# Changes to a minibinder against a cytochrome c domain-containing protein from Leptospiraceae

Target sequence: MKYLLAMPFVLLLSCTSAQVKTKDDARAAEIWLAACSFCHGVDGKPPAEWADKGMRKFGTFGMKMGFFFGGDKMRAGIARTIAEGKGTEMRPFKGHLTDAEIAALVRHIESL

Starting binder sequence: SFEEMLERLIITFQFFIPEEKKEEAREFIKKESRELLKERGGKVTSPELYFHVQPLLNKEFGLPN

Structure prediction before any mutation:
């Protein structure tokens, strides 16, 4: 009987953790549509005019292999590109997005 | 259509604009984009708009590169 009173406490902690992660992922989806999809496409497949300028596709076999073999090293690399930008083609988001928002965007990209 | 592309460009650029300046920025983006459209004979690509307007917007609103 004493162990049944502990279960609600454990469940509350689990629900709280899941809610926080879900909010960050929902925020990343919002940022993706508002700030990223103009160039990268809603689904990570860039519009033809951007693809013609060399914008890469997301969700490709090559990227899936990159995540599988590269793991956190690849995730850190993508996070750095979002924060610092890439040449003149992608502006930096440092100072406009939190580290949590950037991490959630990396998960969004991985899910494409 | 140009108008659909322009609306998406506005949303994209407004992400960097403080809320109290978003309407001013919208009008600025519309003006610069329509001027480029006229200059290009009524046809412009989304990369042409993006790379033309972004530096002008950054200068006008004091944004980093």
């Amino acid at each position: 009987m004493k162990y049944l009173l502990a279960m609600p406490f454990v469940l509350l902690l689990s629900c709280t953790s899941a809610q926080v992660k879900t909010k960050d992922d929902a925020r990343a989806a919002e940022i993706w549509l508002a700030a990223c999809s103009f160039c990268h496409g809603v689904d990570g497949k860039p519009p033809a005019e951007w693809a013609d300028k060399g914008m890469r596709k997301f969700g490709t076999f090559g990227m899936k292999m990159g995540f599988f073999f590269g793991g956190d090293k690849m995730r850190a690399g993508i996070a750095r590109t979002i924060a610092e930008g890439k040449g003149t083609e992608m502006r930096p988001f440092k100072g406009h997005l939190t580290d949590a928002e950037i991490a959630a965007l990396v998960r969004h990209i991985e899910s494409l | 259509s140009f108008e659909e592309m322009l609306e998406r460009l506005i949303i994209t650029f407004q992400f960097f604009i403080p809320e109290e300046k978003k309407e001013e920025a919208r009008e600025f983006i519309k003006k610069e984009s329509r001027e480029l459209l006229k200059e290009r004979g009524g046809k412009v690509t989304s990369p042409e708009l993006y790379f033309h307007v972004q530096p002008l917007l950054n200068k006008e609103f004091g944004l980093p590169n």

All structures here were computed, and every statement about binding was drawn from those predictions rather than from measurement.

## L9F

With L9F, in the binder's first helix, the candidate ranked lower than the starting design. Leucine had rested against the target's F38, and phenylalanine did the same without finding another partner. In the third helix, S46 lost its backbone hydrogen bond to target E49, and Y50 lost contact with target C39. The larger ring may have disturbed the fit of the residues gathered around F38.

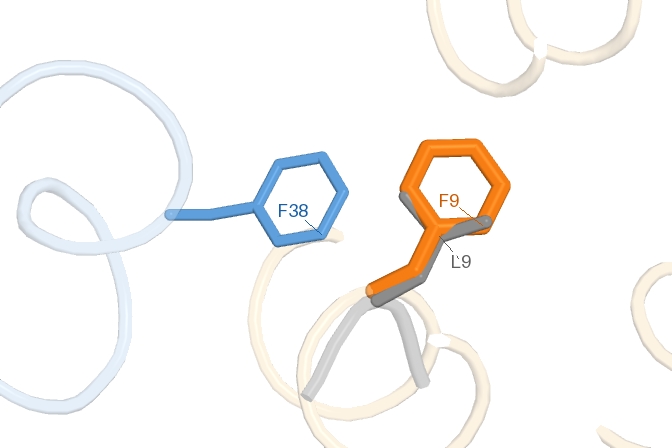
L9F beside target F38, with the old side chain in gray, the new one in orange and the target in blue. Here and below, any dashes link polar atoms that lie close in one sampled model; the discussion ignores those that don't recur across predictions.

## Q54I

Computed binding went down sharply with Q54I, in the binder's third helix. Glutamine had only grazed target R91, whereas isoleucine lay against it. Binder R8 gained a hydrogen bond to target S37, while Y50 lost target C39. These shifts did not explain so large a drop, although a branched hydrocarbon may be a poor neighbor for a charged arginine.

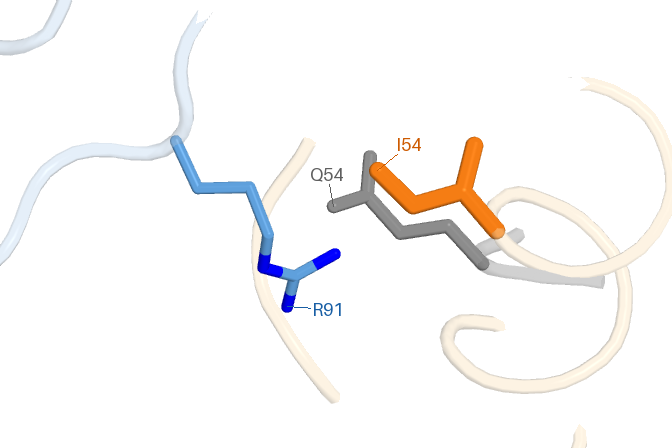
Q54I and the target's R91.

## L9Q+F15A

The first-helix pair L9Q+F15A was predicted to bind worse. Glutamine kept leucine's contact with target F38, but placed a polar amide against the ring. F15 had spanned the target's I31, A35, F93 and L97, a hydrophobic patch, whereas alanine reached only A34 and A35. Binder F16 picked up A35 and L97 but left R91. Either change could have weakened the nonpolar packing, and the starting design remained the current lead.

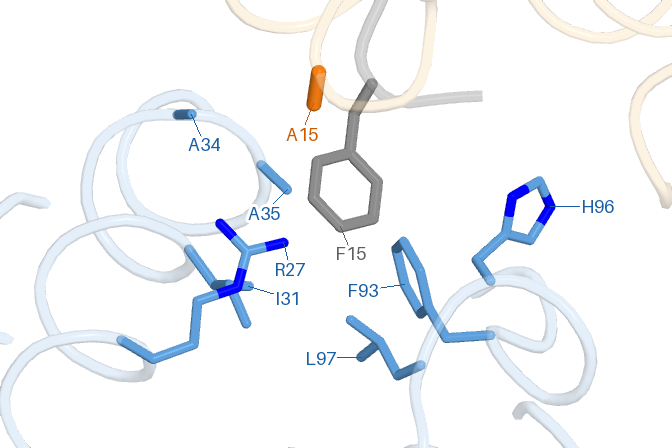
F15A among target residues including I31, A34, A35, F93 and L97.

## S46Y

S46Y, near the start of the binder's third helix, was predicted to be highly damaging. Serine had touched target F38 and formed hydrogen bonds with target E49 and W50. Tyrosine retained only the F38 contact, and the binder shifted on the target, drawing its M5 and L9 away from that ring. The site apparently had room for a small hydroxyl-bearing side chain but not for a bulky aromatic one.

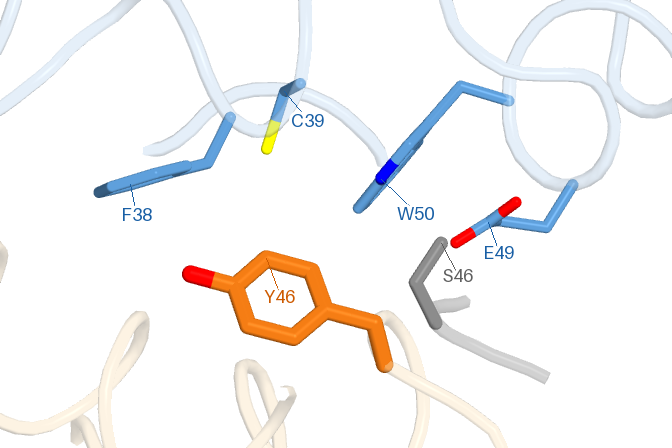
S46Y with target F38, C39, E49 and W50.

## R8L

Predicted binding was reduced by R8L in the first helix. Arginine and leucine both lay against target F38, so the more hydrophobic side chain added no partner. Farther along the helix, binder I11 lost target A34, and F15 exchanged the target's F93 and L97 for R27 and A34. The cost may have come from this altered seating of the helix.

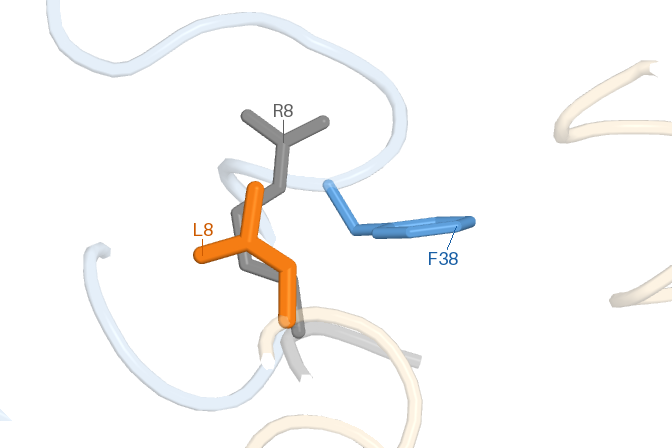
R8L next to the target's F38.

## I11T+F51N

The candidate carrying I11T+F51N ranked higher and became the current lead. In the first helix, threonine preserved isoleucine's contact with target A34. In the third, F51 had leaned on target W50 and K53, while asparagine instead met target E89 and formed a hydrogen bond with it. Binder Y50 and Q54 also gained hydrogen bonds, to the target backbone at E89 and T88 respectively, although S46 lost its bonds to E49.

An amide can donate hydrogen bonds to an acidic loop in a way that a phenyl ring cannot, so the new polar network was a plausible source of the gain. Neither change was tried alone, however, and both were carried forward.

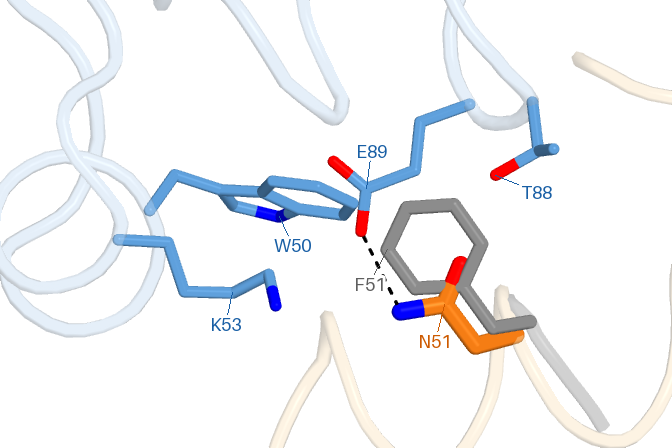
F51N with target W50, K53, T88 and E89.

## R8Q+F15Y

Against the new lead, R8Q+F15Y left predicted binding essentially unchanged. Glutamine took over arginine's contact with target F38. Tyrosine stayed on the target's I31, A35 and L97, traded F93 for A34, and made a backbone hydrogen bond with H96, while binder T12 lost F38. Keeping a similar ring at position 15 probably preserved most of the packing. The pair was not adopted.

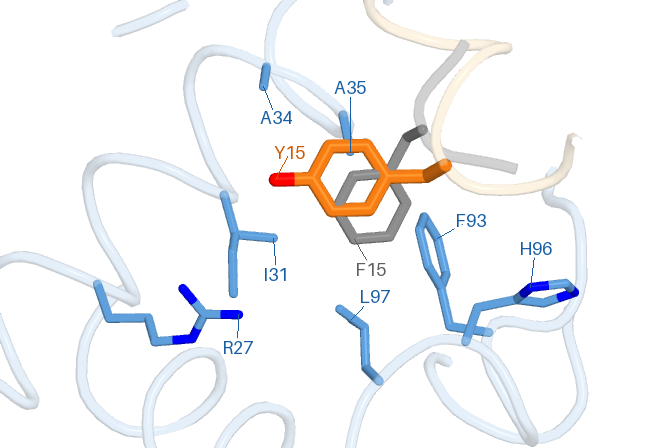
F15Y with target residues including I31, A34, A35, H96 and L97.

## P47S+P64G

P47S+P64G was predicted to be tolerated, with no advantage over the current lead. In the third helix, serine kept proline's contacts with target E49 and W50 but not K53, and the neighboring S46 regained its hydrogen bonds to E49. In the binder's terminal loop, glycine gave up the faint contact of P64 with target R91. Neither proline appeared essential, though gains and losses could have canceled.

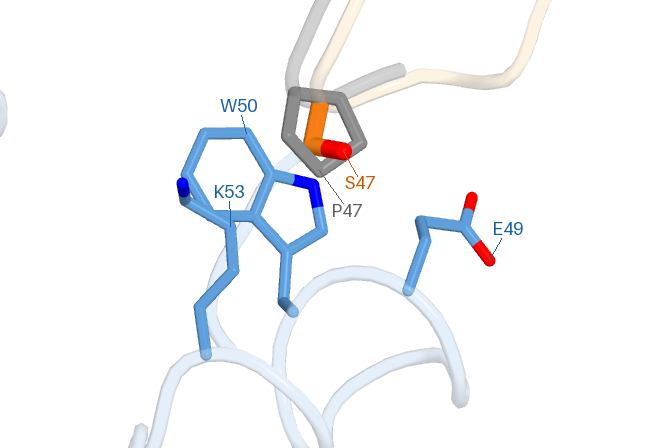
P47S beside target E49, W50 and K53.

## N51Q

The single change N51Q ranked far lower. Glutamine still formed a hydrogen bond with target E89, but it no longer nestled against that residue as asparagine had. One turn along the helix, binder Q54 lost both its hydrogen bond and its packing with target R91. Since the two amides differ by only one methylene group, the polar network seemed to depend on reach as well as chemistry.

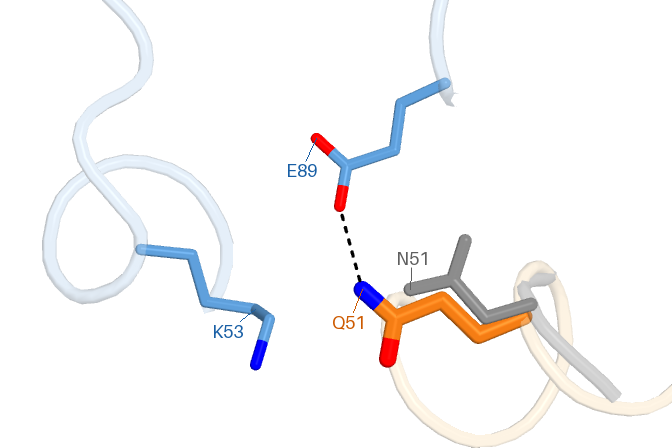
N51Q with the target's K53 and E89.

## L9Q

On its own, L9Q was predicted to bind much worse than the current lead. Glutamine remained against target F38, while binder S46 lost that ring and recovered a backbone hydrogen bond to target E49. A polar amide was probably a poor substitute for leucine's hydrocarbon surface. Together with L9F, this suggested that position 9 needed a side chain that was both nonpolar and moderate in size.

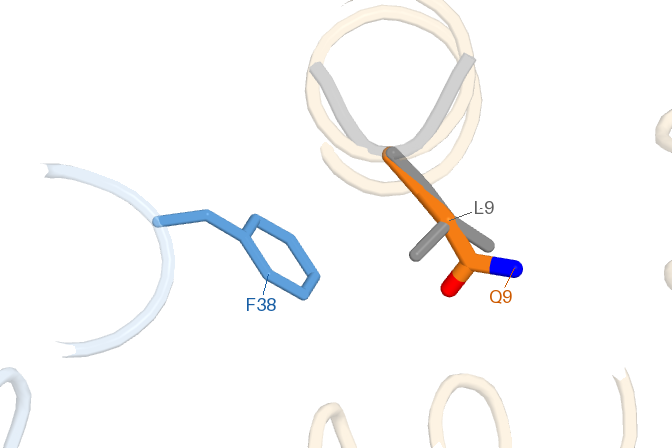
L9Q against target F38.

## M5Q+F16Y

Computed binding went down for M5Q+F16Y, both in the first helix. Methionine had lain against target F38, whereas glutamine only brushed F38 and E49. Tyrosine kept the contacts of F16 with target R91, F93 and H96, and added a hydrogen bond to the P92 backbone. Elsewhere, binder T12 lost F38 and S46 lost its hydrogen bond to target W50. Thinner coverage of F38 was a plausible cause, but the two changes could not be separated.

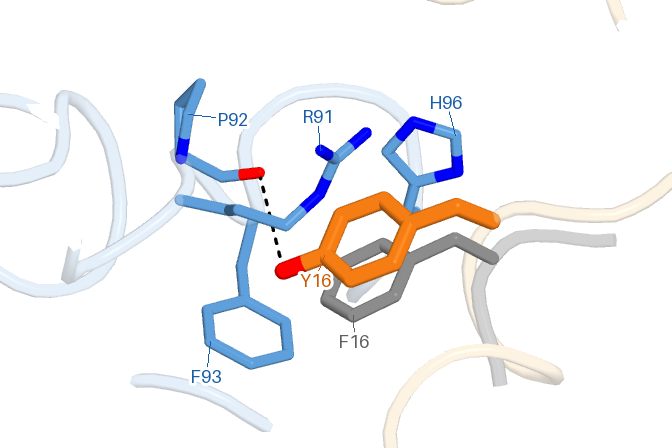
F16Y with target R91, P92, F93 and H96.

## P64K

Predicted binding was improved by P64K, in the binder's terminal loop, and this candidate became the current lead. Proline had made only glancing contact with target R91, and lysine was similarly peripheral to R91 and P92. No salt bridge or hydrogen bond appeared, so the contacts did not account for the gain. The change was carried forward alongside I11T and F51N.

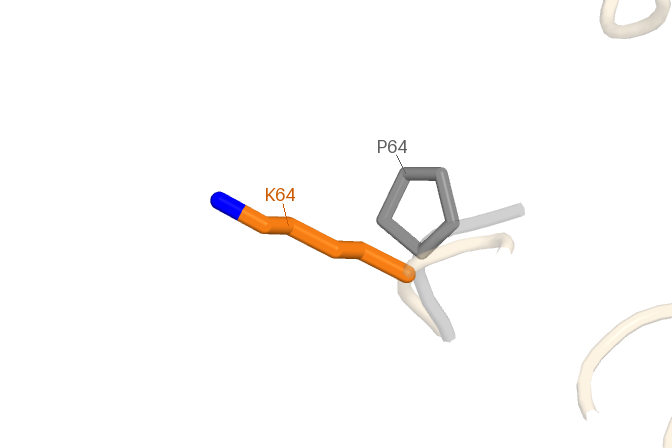
P64K, with no target residue near enough to be drawn.

## F15W+Y50F

F15W+Y50F ranked below the current lead. Tryptophan kept the contacts of F15 with target I31, A35 and L97, extended to R27 and A34, and made a backbone hydrogen bond with H96. At binder position 50, phenylalanine still touched target F38, W50 and E89, but lacked the hydroxyl that had bonded to the E89 backbone. The binder's K64 and N65 gained hydrogen bonds to target R91. The added contacts evidently did not offset the cost, which could have come from the missing hydroxyl, the bulkier indole or both.

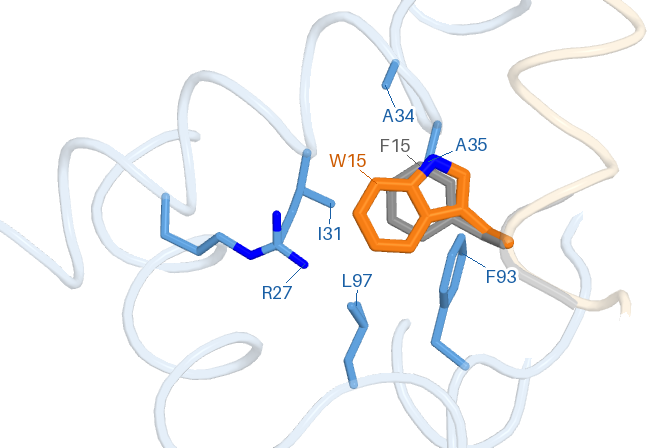
F15W among target R27, I31, A34, A35, F93 and L97.

## Q54F

Q54F was predicted to be severely damaging. In the current lead, glutamine formed hydrogen bonds with both the target's T88 backbone and R91. Phenylalanine lay against R91 but could make neither bond, and binder Y50 lost its packing with target E89. As with isoleucine earlier, nonpolar contact with the arginine seemed to be no replacement for a polar side chain.

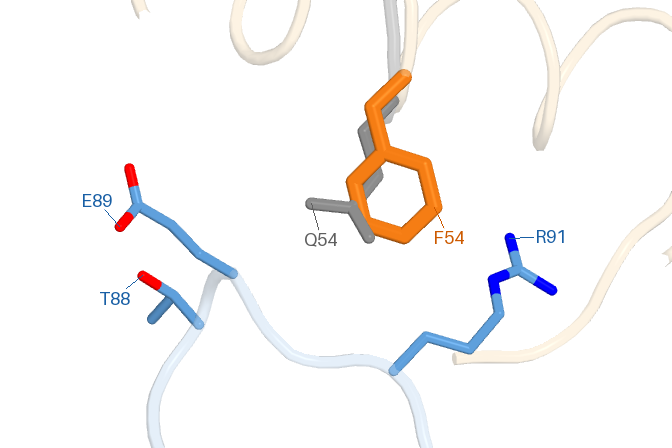
Q54F with target T88, E89 and R91.

## R8N+Y50F

The combination R8N+Y50F was predicted to bind worse. Asparagine still touched target F38 but, being shorter, lacked the hydrogen bond that arginine made to the target's S37 backbone in the current lead. Phenylalanine again kept the packing of Y50 while losing its bond to the target's E89 backbone. Both candidates containing Y50F had ranked lower, which hinted that the hydroxyl mattered, although that change was never isolated.

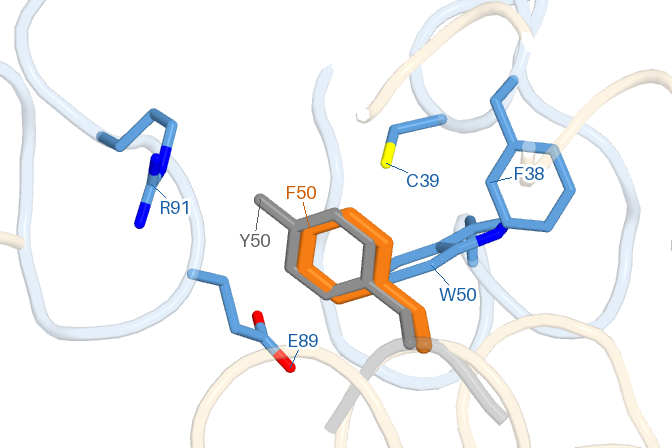
Y50F with target F38, C39, W50, E89 and R91.

## F15Y+Q54R

With F15Y+Q54R, predicted binding was reduced. Tyrosine kept the hydrophobic contacts of F15 and again made a backbone hydrogen bond with target H96. Arginine bonded to the target backbone at T88 and E89, but replaced glutamine's hydrogen bond to R91 with a close approach of two positive charges. Binder T11 and T12 also lost contacts with target A34 and A35. Because F15Y had been tolerated in another pair, charge repulsion was the likelier explanation, though an unproven one.

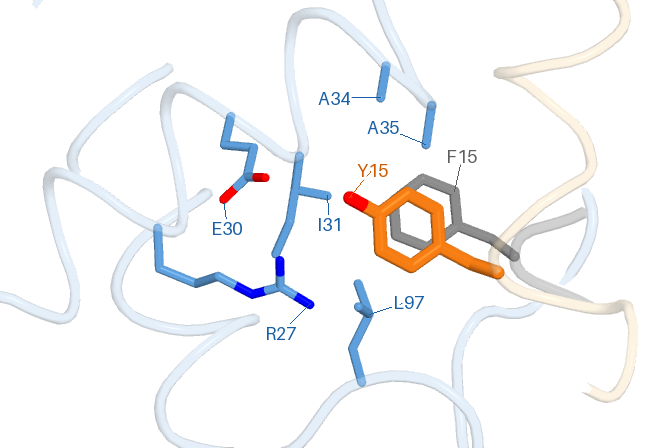
F15Y with target R27, E30, I31, A34, A35 and L97.

## F13I

F13I, in the first helix, ranked lower. Phenylalanine had only skimmed target R91, and isoleucine made no persistent contact with the target. Binder L63 came against R91, while Q54 lost its hydrogen bond to the target's T88 backbone. The ring may therefore have contributed indirectly, by helping to position other binder residues.

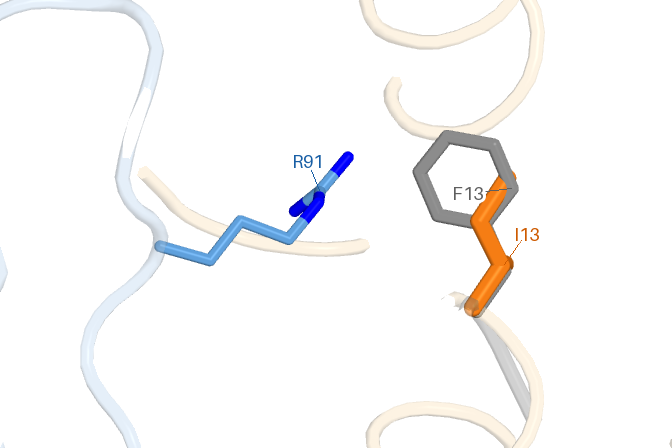
F13I and target R91.

## T45I

Computed binding stayed about level with T45I, in the loop before the binder's third helix. Both side chains rested against target E49, and binder S46 gained a hydrogen bond to that glutamate. Threonine and isoleucine share a branched shape, and the hydroxyl appeared dispensable here. The current lead kept its threonine.

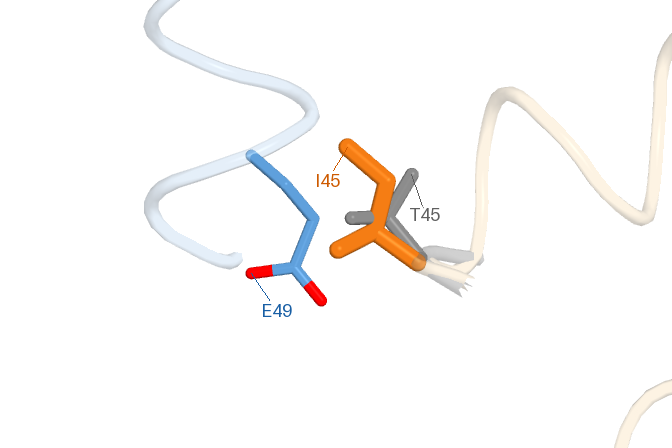
T45I beside the target's E49.

## N58E

The third-helix change N58E was predicted to bind worse. Asparagine had formed a hydrogen bond with target R91, and glutamate lay against that arginine in a salt bridge. Binder K64 gained a backbone hydrogen bond to R91, but Q54 lost its own bond to it. The carboxylate may have competed with Q54 for the arginine, so that an attractive charge pair came at the expense of the surrounding network.

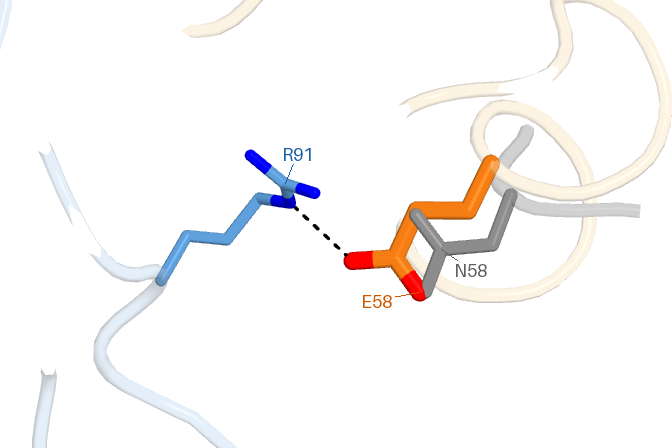
N58E with target R91.

## The final design and what the target favored

The best design overall carried I11T+F51N+P64K. It ranked far higher than the starting design, and its interface was predicted with confidence.

Final binder sequence: SFEEMLERLITTFQFFIPEEKKEEAREFIKKESRELLKERGGKVTSPELYNHVQPLLNKEFGLKN

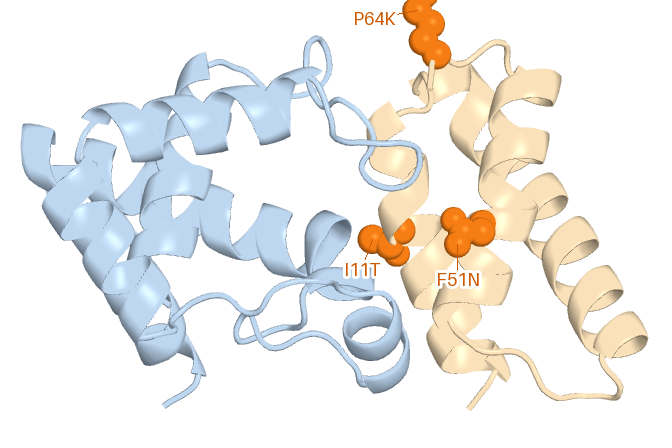
The whole final complex, with the target in pale blue, the binder in pale orange and the side chains that differ from the start as orange spheres.

The predictions favored close, largely nonpolar coverage of target F38, supplied by the binder's M5, R8, L9, S46 and Y50. Leucine at position 9 was preferred to both a larger ring and a polar amide. Position 8 did worse with leucine than with arginine, and position 46 favored small, hydrogen-bonding serine over bulky tyrosine. Aromatic rings at binder positions 15 and 16 covered the target surface formed by I31, A35, F93, H96 and L97, with no sign that enlarging them helped.

Along the target loop from T88 to R91, the predictions favored neutral hydrogen-bonding side chains of the right length: asparagine at binder position 51, glutamine at 54, asparagine at 58 and probably tyrosine at 50. The changes to avoid there were a longer amide at 51, a hydrophobic residue at 54, glutamate at 58 and possibly a positive charge at 54. At the margins, positions 45 and 47 appeared permissive, while phenylalanine at 13 and lysine at 64 were favored despite making little direct contact with the target.